# Reshaping a nanobody against a PadR family regulator

The target was a PadR family transcriptional regulator from an unclassified Vulcanisaeta.

Target sequence: MSQKALNRLMAKLTKENLWIYVVKLLMERPMYGYEIAREVRERFNINITNVGVYVVLYKMERDGLVETFMSDGSKMYRLSRKPWSFG

Starting nanobody, numbered sequentially along the chain: EVQLVESGGGLVQAGGSLRLFCAASGFILGDYPAAWLRQAPGKRREWVALINSVGETVYADSVKDRFTISRDNAKNTVSLQMNSLKPEDTAIYFCARLSLSVGALWGQGTQVTVSS

All structures and changes in binding described here were predicted by computation, and none was measured.

## Mutant 1

The binder received I to T at position 51, V to D at 58, L to F at 98 and L to Y at 100. In CDR2, I51 had grazed target I20, and V58 had rested on target I20 and K24. In CDR3, L98 had lain against target W19, and L100 against target K15, W19, V56 and K59, with a backbone hydrogen bond to K59.

The mutant came out about level in the prediction, so the starting design remained the running best. D58 formed a salt bridge with target K24 but lost I20, while F98 added target L65. Y100 gained target E16 and V55 but stopped packing against W19 and K59. Gains and losses may have cancelled.

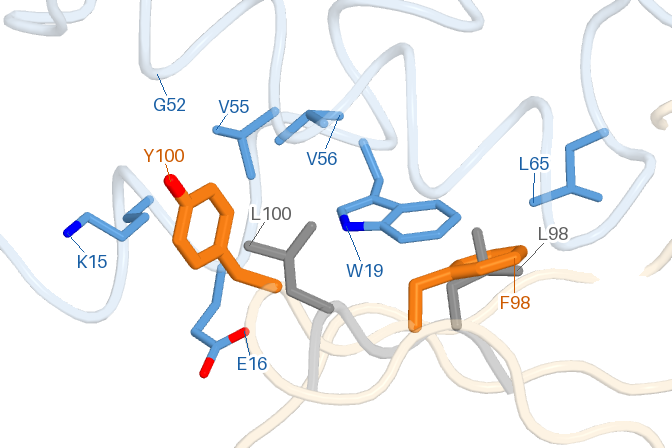
L to Y at position 100 and L to F at 98, with old side chains gray, new ones orange, and target residues, including E16, W19 and L65, blue. The close-ups each come from a single predicted structure, whose polar contacts are dashed; a bond that most other predictions lack is treated as absent in the text.

## Mutant 2

The substitutions were N to L at position 52 and S to L at 99. Binder N52 had sat against target N17 and I20, while S99 had brushed target W19 and D63.

This pair came out behind in the prediction and could not be placed reliably on the target. Leucine may have been a poor replacement for a polar amide beside target N17.

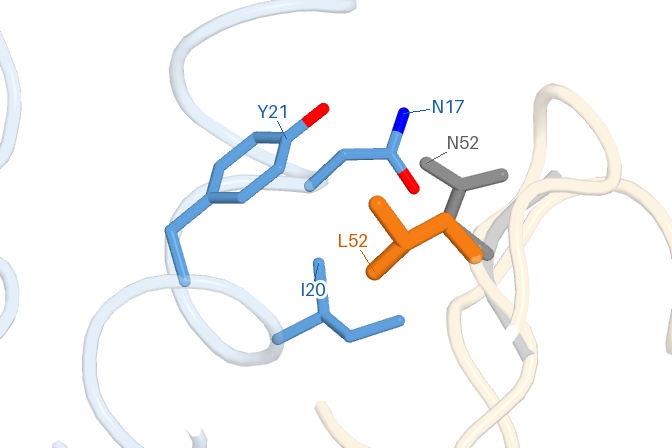
N to L at position 52, overlaid on the earlier pose near target N17, I20 and Y21.

## Mutant 3

I to W at position 51 accompanied V to Q at 58. Both old residues had met target I20, I51 only faintly, and V58 had also touched target K24.

In the prediction, the mutant fell behind the running best. Its binding geometry was uncertain, leaving no contacts to explain why.

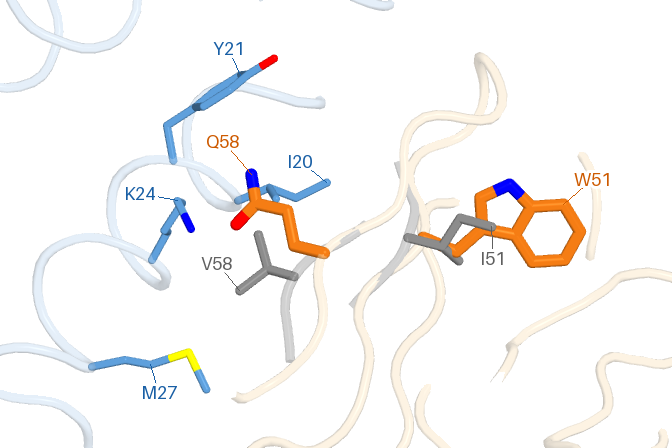
V to Q at position 58 and I to W at 51, with target I20, Y21, K24 and M27.

## Mutant 4

CDR3 took S to P at position 99 and G to P at 103. Both original residues had skimmed target D63, and S99 also target W19.

The prolines came out behind in the prediction, with no dependable pose. Proline restricts the backbone, so either could have distorted the loop.

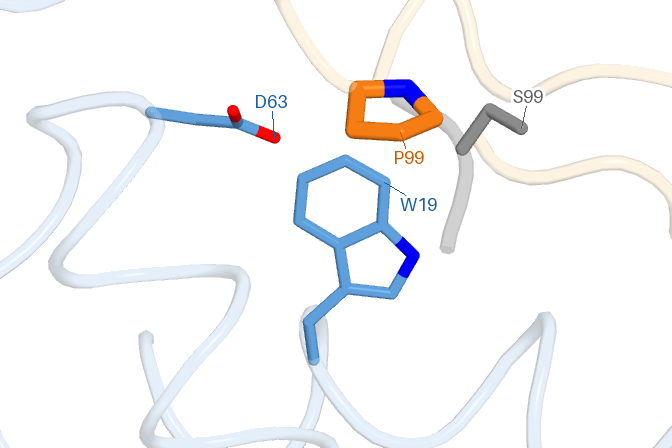
S to P at position 99, beside target W19 and D63.

## Mutant 5

N to L at position 52 was paired with E to F at 56. Binder N52 had contacted target N17 and I20, and binder E56 had hydrogen-bonded to target Y21.

The prediction put this mutant behind and left its placement unresolved. Phenylalanine cannot reproduce glutamate's hydrogen bond, though the leucine might equally have been responsible.

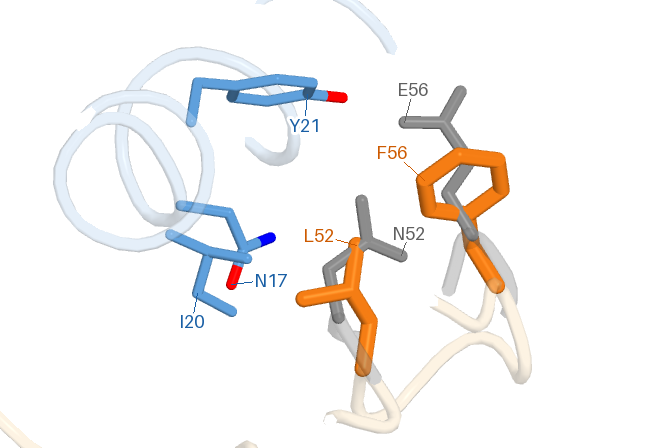
N to L at position 52 and E to F at 56, with target N17, I20 and Y21.

## Mutant 6

This mutant combined N to Y at position 52, S to Y at 53, G to Y at 103 and A to T at 104. Binder N52 had leaned on target N17 and I20, S53 had lacked a steady partner, and G103 and A104 had grazed target D63.

It came out behind in the prediction, without a trustworthy model of the complex. Three new aromatic rings may have crowded the loops.

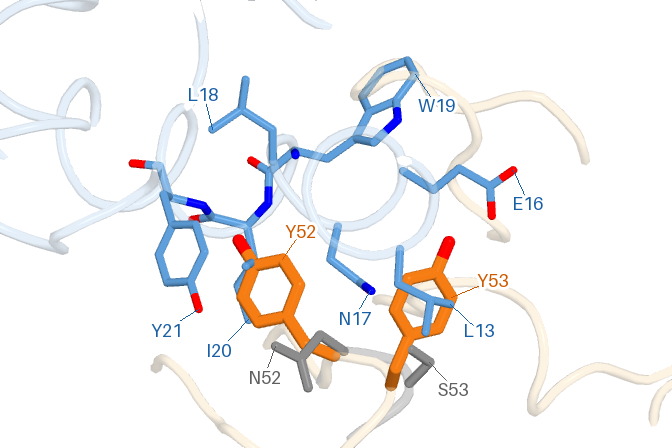
N to Y at position 52 and S to Y at 53, superimposed on the earlier pose near target E16, N17 and I20.

## Mutant 7

The substitutions were S to D at position 53, V to I at 58, Y to P at 59 and G to L at 103. Binder V58 had packed against target I20 and K24. Y59 had lightly touched target M27, G103 had brushed target D63, and S53 had made no consistent contact.

The combination finished behind in the prediction. No reliable pose emerged, so the cause remained open.

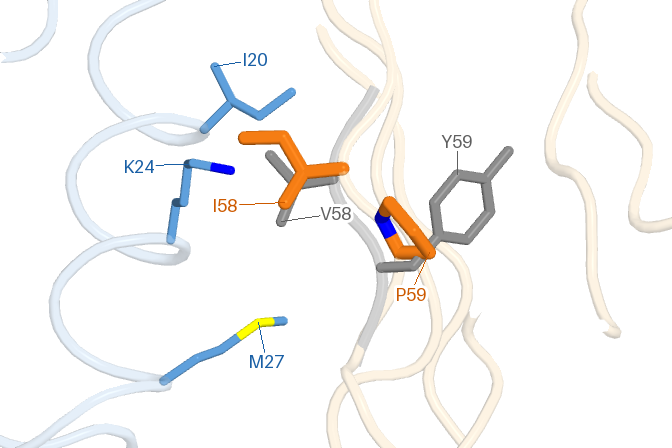
V to I at position 58 and Y to P at 59, set on the earlier pose with target I20, K24 and M27.

## Mutant 8

V to Y at position 58 came with L to I at 100. The valine had contacted target I20 and K24, and the leucine target K15, W19, V56 and K59.

These substitutions came out behind in the prediction, and their contacts could not be established. Tyrosine's bulk or isoleucine's branching near the backbone may have fitted poorly.

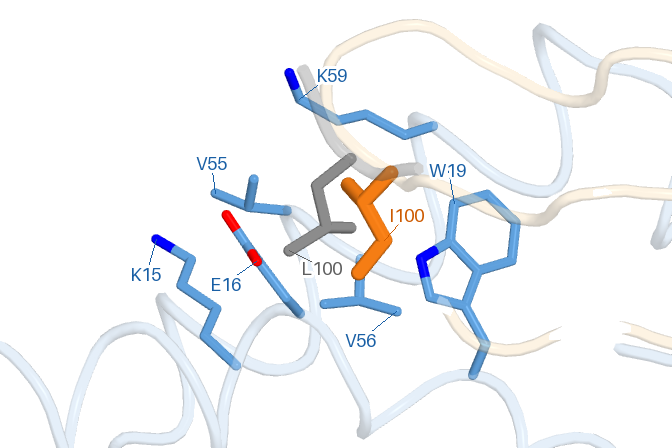
L to I at position 100, overlaid on the earlier pose among target K15, W19, V56 and K59.

## Mutant 9

The binder took L to M at position 50, S to A at 53, V to L at 58 and G to V at 103. L50 had covered target I20 and V23, and V58 target I20 and K24. The other two had made little or no contact.

The mutant trailed the running best in the prediction and had no convincing pose. Positions 50 and 58 stayed hydrophobic, so shape may have mattered around target I20, although the other substitutions could also explain the loss.

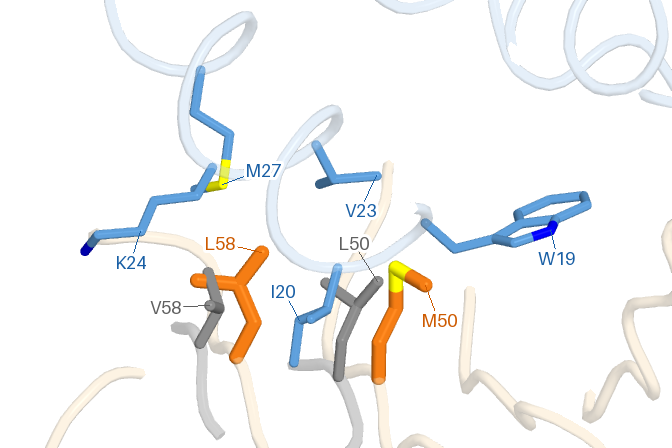
L to M at position 50 and V to L at 58, with target I20, V23 and K24.

## Mutant 10

V to Y at position 58 joined Y to E at 59, S to L at 99 and L to E at 100. Binder V58 had rested on target I20 and K24, and L100 on target K15, W19, V56 and K59. Binder Y59 and S99 had made only glancing contacts.

This set came out behind in the prediction, its orientation undetermined. Despite the nearby target lysines, glutamate at 100 may have been ill suited to the nonpolar surfaces of target W19 and V56.

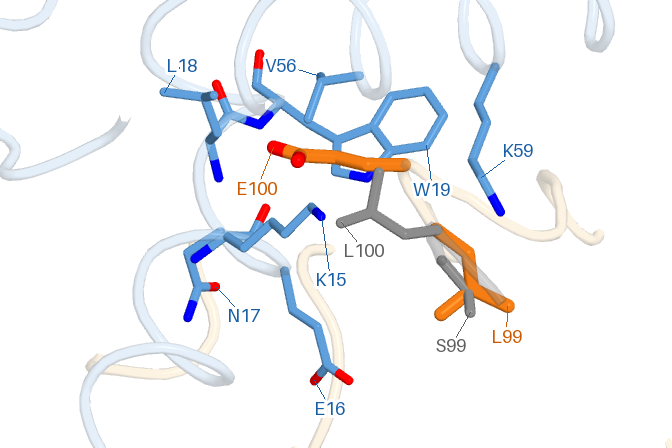
L to E at position 100 and S to L at 99, placed on the earlier pose near target K15, W19, V56 and K59.

## Mutant 11

The substitutions were L to R at position 100 and S to T at 101. Binder L100 had nestled among target K15, W19, V56 and K59, while S101 had no steady partner.

The prediction placed the mutant behind, with no credible binding geometry. Repulsion between arginine and the two target lysines was one plausible cause.

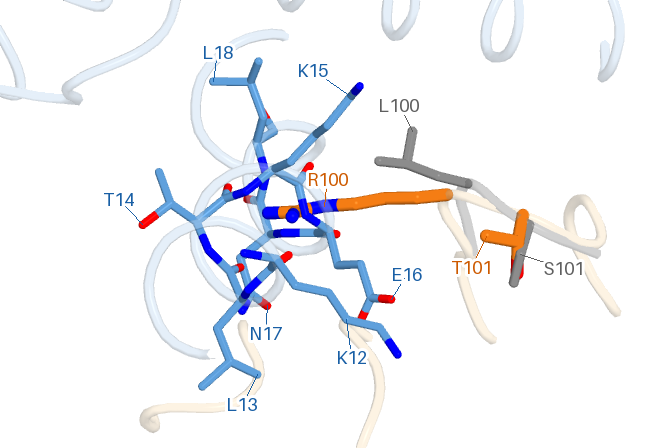
L to R at position 100 and S to T at 101, superimposed on the earlier pose beside target K12 through L18.

## Mutant 12

L to F at position 98 was combined with L to W at 100. Both leucines had touched target W19, and L100 also target K15, V56 and K59.

The pair came out ahead in the prediction and became the running best. F98 spanned target W19 and L65. W100 exchanged target W19 for E16 while keeping K15, V56 and K59, including the backbone hydrogen bond to K59. The broad rings probably covered more of this surface, including the lysines' hydrocarbon stems. F98 had also appeared in the level mutant 1, and neither substitution was tested alone.

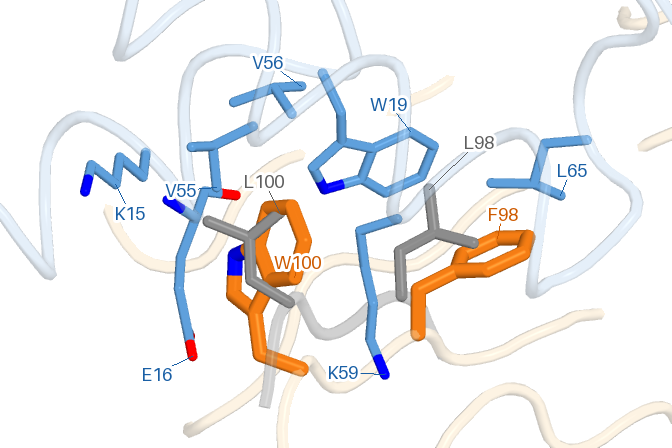
L to W at position 100 and L to F at 98, with target K15, E16, W19, K59 and L65.

## Mutant 13

The new running best received L to S at position 29, P to N at 33, F to L at 98 and G to P at 103. Binder F98 had bridged target W19 and L65. P33 had grazed target E16, G103 had grazed target D63, and L29 had made no stable contact.

This mutant came out far behind in the prediction and could not be positioned with confidence. Losing the ring at 98 or stiffening CDR3 may have contributed.

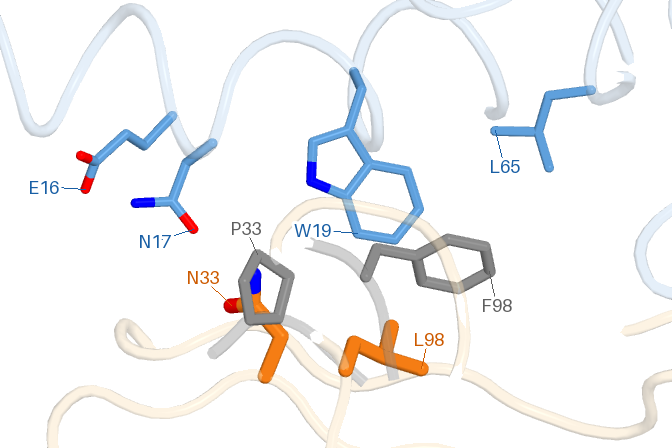
F to L at position 98 and P to N at 33, with target E16, N17, W19 and L65.

## Mutant 14

F to I at position 98 accompanied G to Y at 103. The phenylalanine had lain against target W19 and L65, and the glycine had just reached target D63.

The prediction left this pair far behind, without a settled pose. Isoleucine may have been too short to span the same patch, or the loop may have needed its glycine.

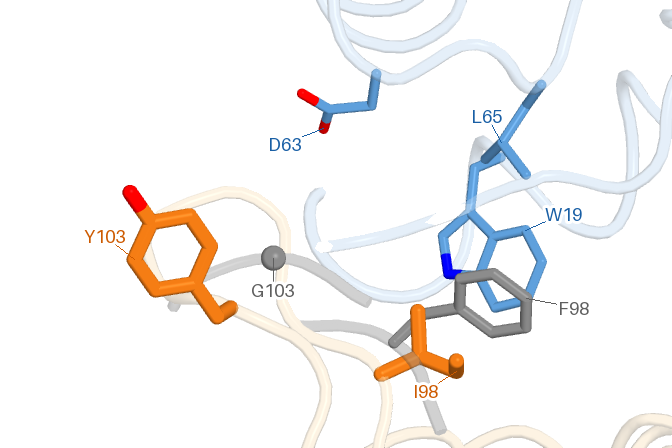
F to I at position 98 and G to Y at 103, with target W19, D63 and L65.

## Mutant 15

The substitutions were P to K at position 33, L to I at 50, N to D at 52 and F to L at 98. Binder P33 had skimmed target E16. L50 had contacted target I20 and V23, N52 target N17 and I20, and F98 target W19 and L65.

Together they came out far behind in the prediction. With several contact sites altered and no reliable structure, the loss could not be traced to any one.

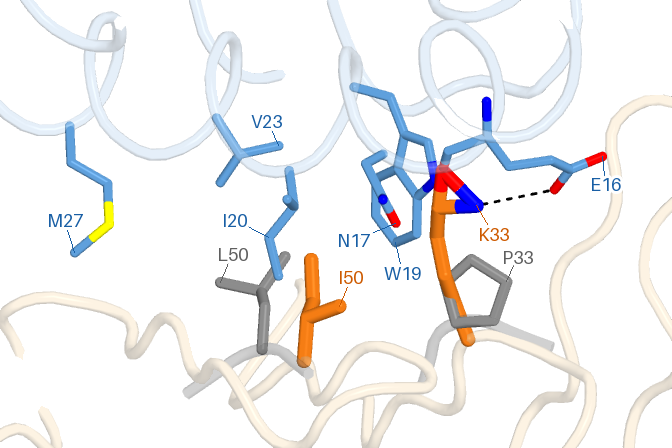
L to I at position 50 and P to K at 33, with target E16, I20 and V23.

## Mutant 16

P to N at position 33 joined V to I at 54, S to G at 99 and V to A at 102. Binder P33, V54 and S99 had only brushed target E16, N17 and D63, respectively, and V102 had lacked a steady contact.

The mutant came out far ahead in the prediction and became the running best. N33 hydrogen-bonded to the backbone of target E16 and packed against target I20, while I54 settled on target N17. G99 and A102 touched the target only lightly. Elsewhere, binder N52 gained a hydrogen bond to the backbone of target N17, and binder R45 and E56 gained packing against target P83 and Y21, respectively. W100 lost its backbone bond to target K59.

A closer fit around target E16 and N17 probably helped, and smaller CDR3 residues may have eased it. N33 had also been in mutant 13, which fell far behind, so the credit belonged to the combination.

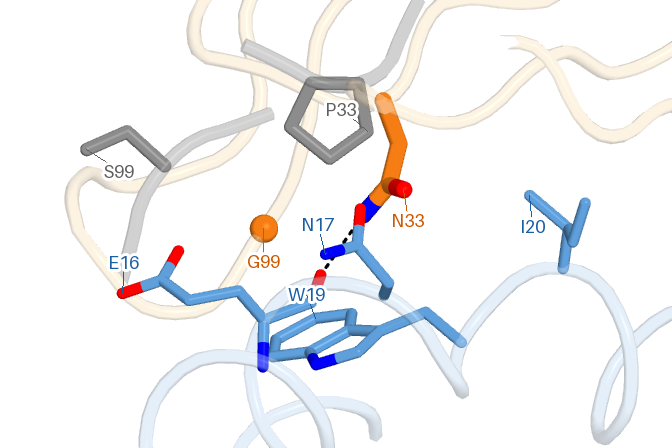
P to N at position 33 and S to G at 99, with target E16, N17, W19 and I20.

## The resulting design

Mutant 16 was the overall best, far ahead of the start in predicted binding and with a confidently modelled interface. It carried F98 and W100 from mutant 12, plus N33, I54, G99 and A102.

Final sequence: EVQLVESGGGLVQAGGSLRLFCAASGFILGDYNAAWLRQAPGKRREWVALINSIGETVYADSVKDRFTISRDNAKNTVSLQMNSLKPEDTAIYFCARFGWSAGALWGQGTQVTVSS

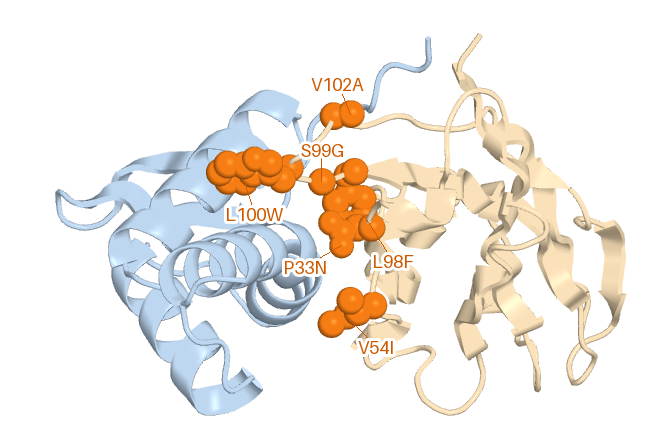
The whole final complex, with the target pale blue, the binder pale orange and side chains that differ from the start as orange spheres.

## What the predictions favored

In CDR3, the predictions favored aromatic side chains: phenylalanine at 98 against target W19 and L65, and tryptophan at 100 against target K15, E16, V55, V56 and K59. In the other loops, they favored asparagines at 33 and 52, bonding to the backbone of target E16 and N17, with binder S53 and I54 also engaging N17. Hydrophobic L50 and V58 covered target I20, and binder E56 hydrogen-bonded to target Y21.

The framework also carried much of the modelled interface, though it was never varied. Binder W47 lay on target V23, M27, L65, L79 and W84. Binder L37, R45, F94 and W106 gathered around target P83, W84 and F86, and binder D61 formed a salt bridge with target K24.

The predictions argued against replacing binder N52 or G103, removing the ring at 98, enlarging position 58, putting leucine or proline at 99, or placing a charge at 100. Every mutant carried several substitutions, so these cautions were inferred from combinations.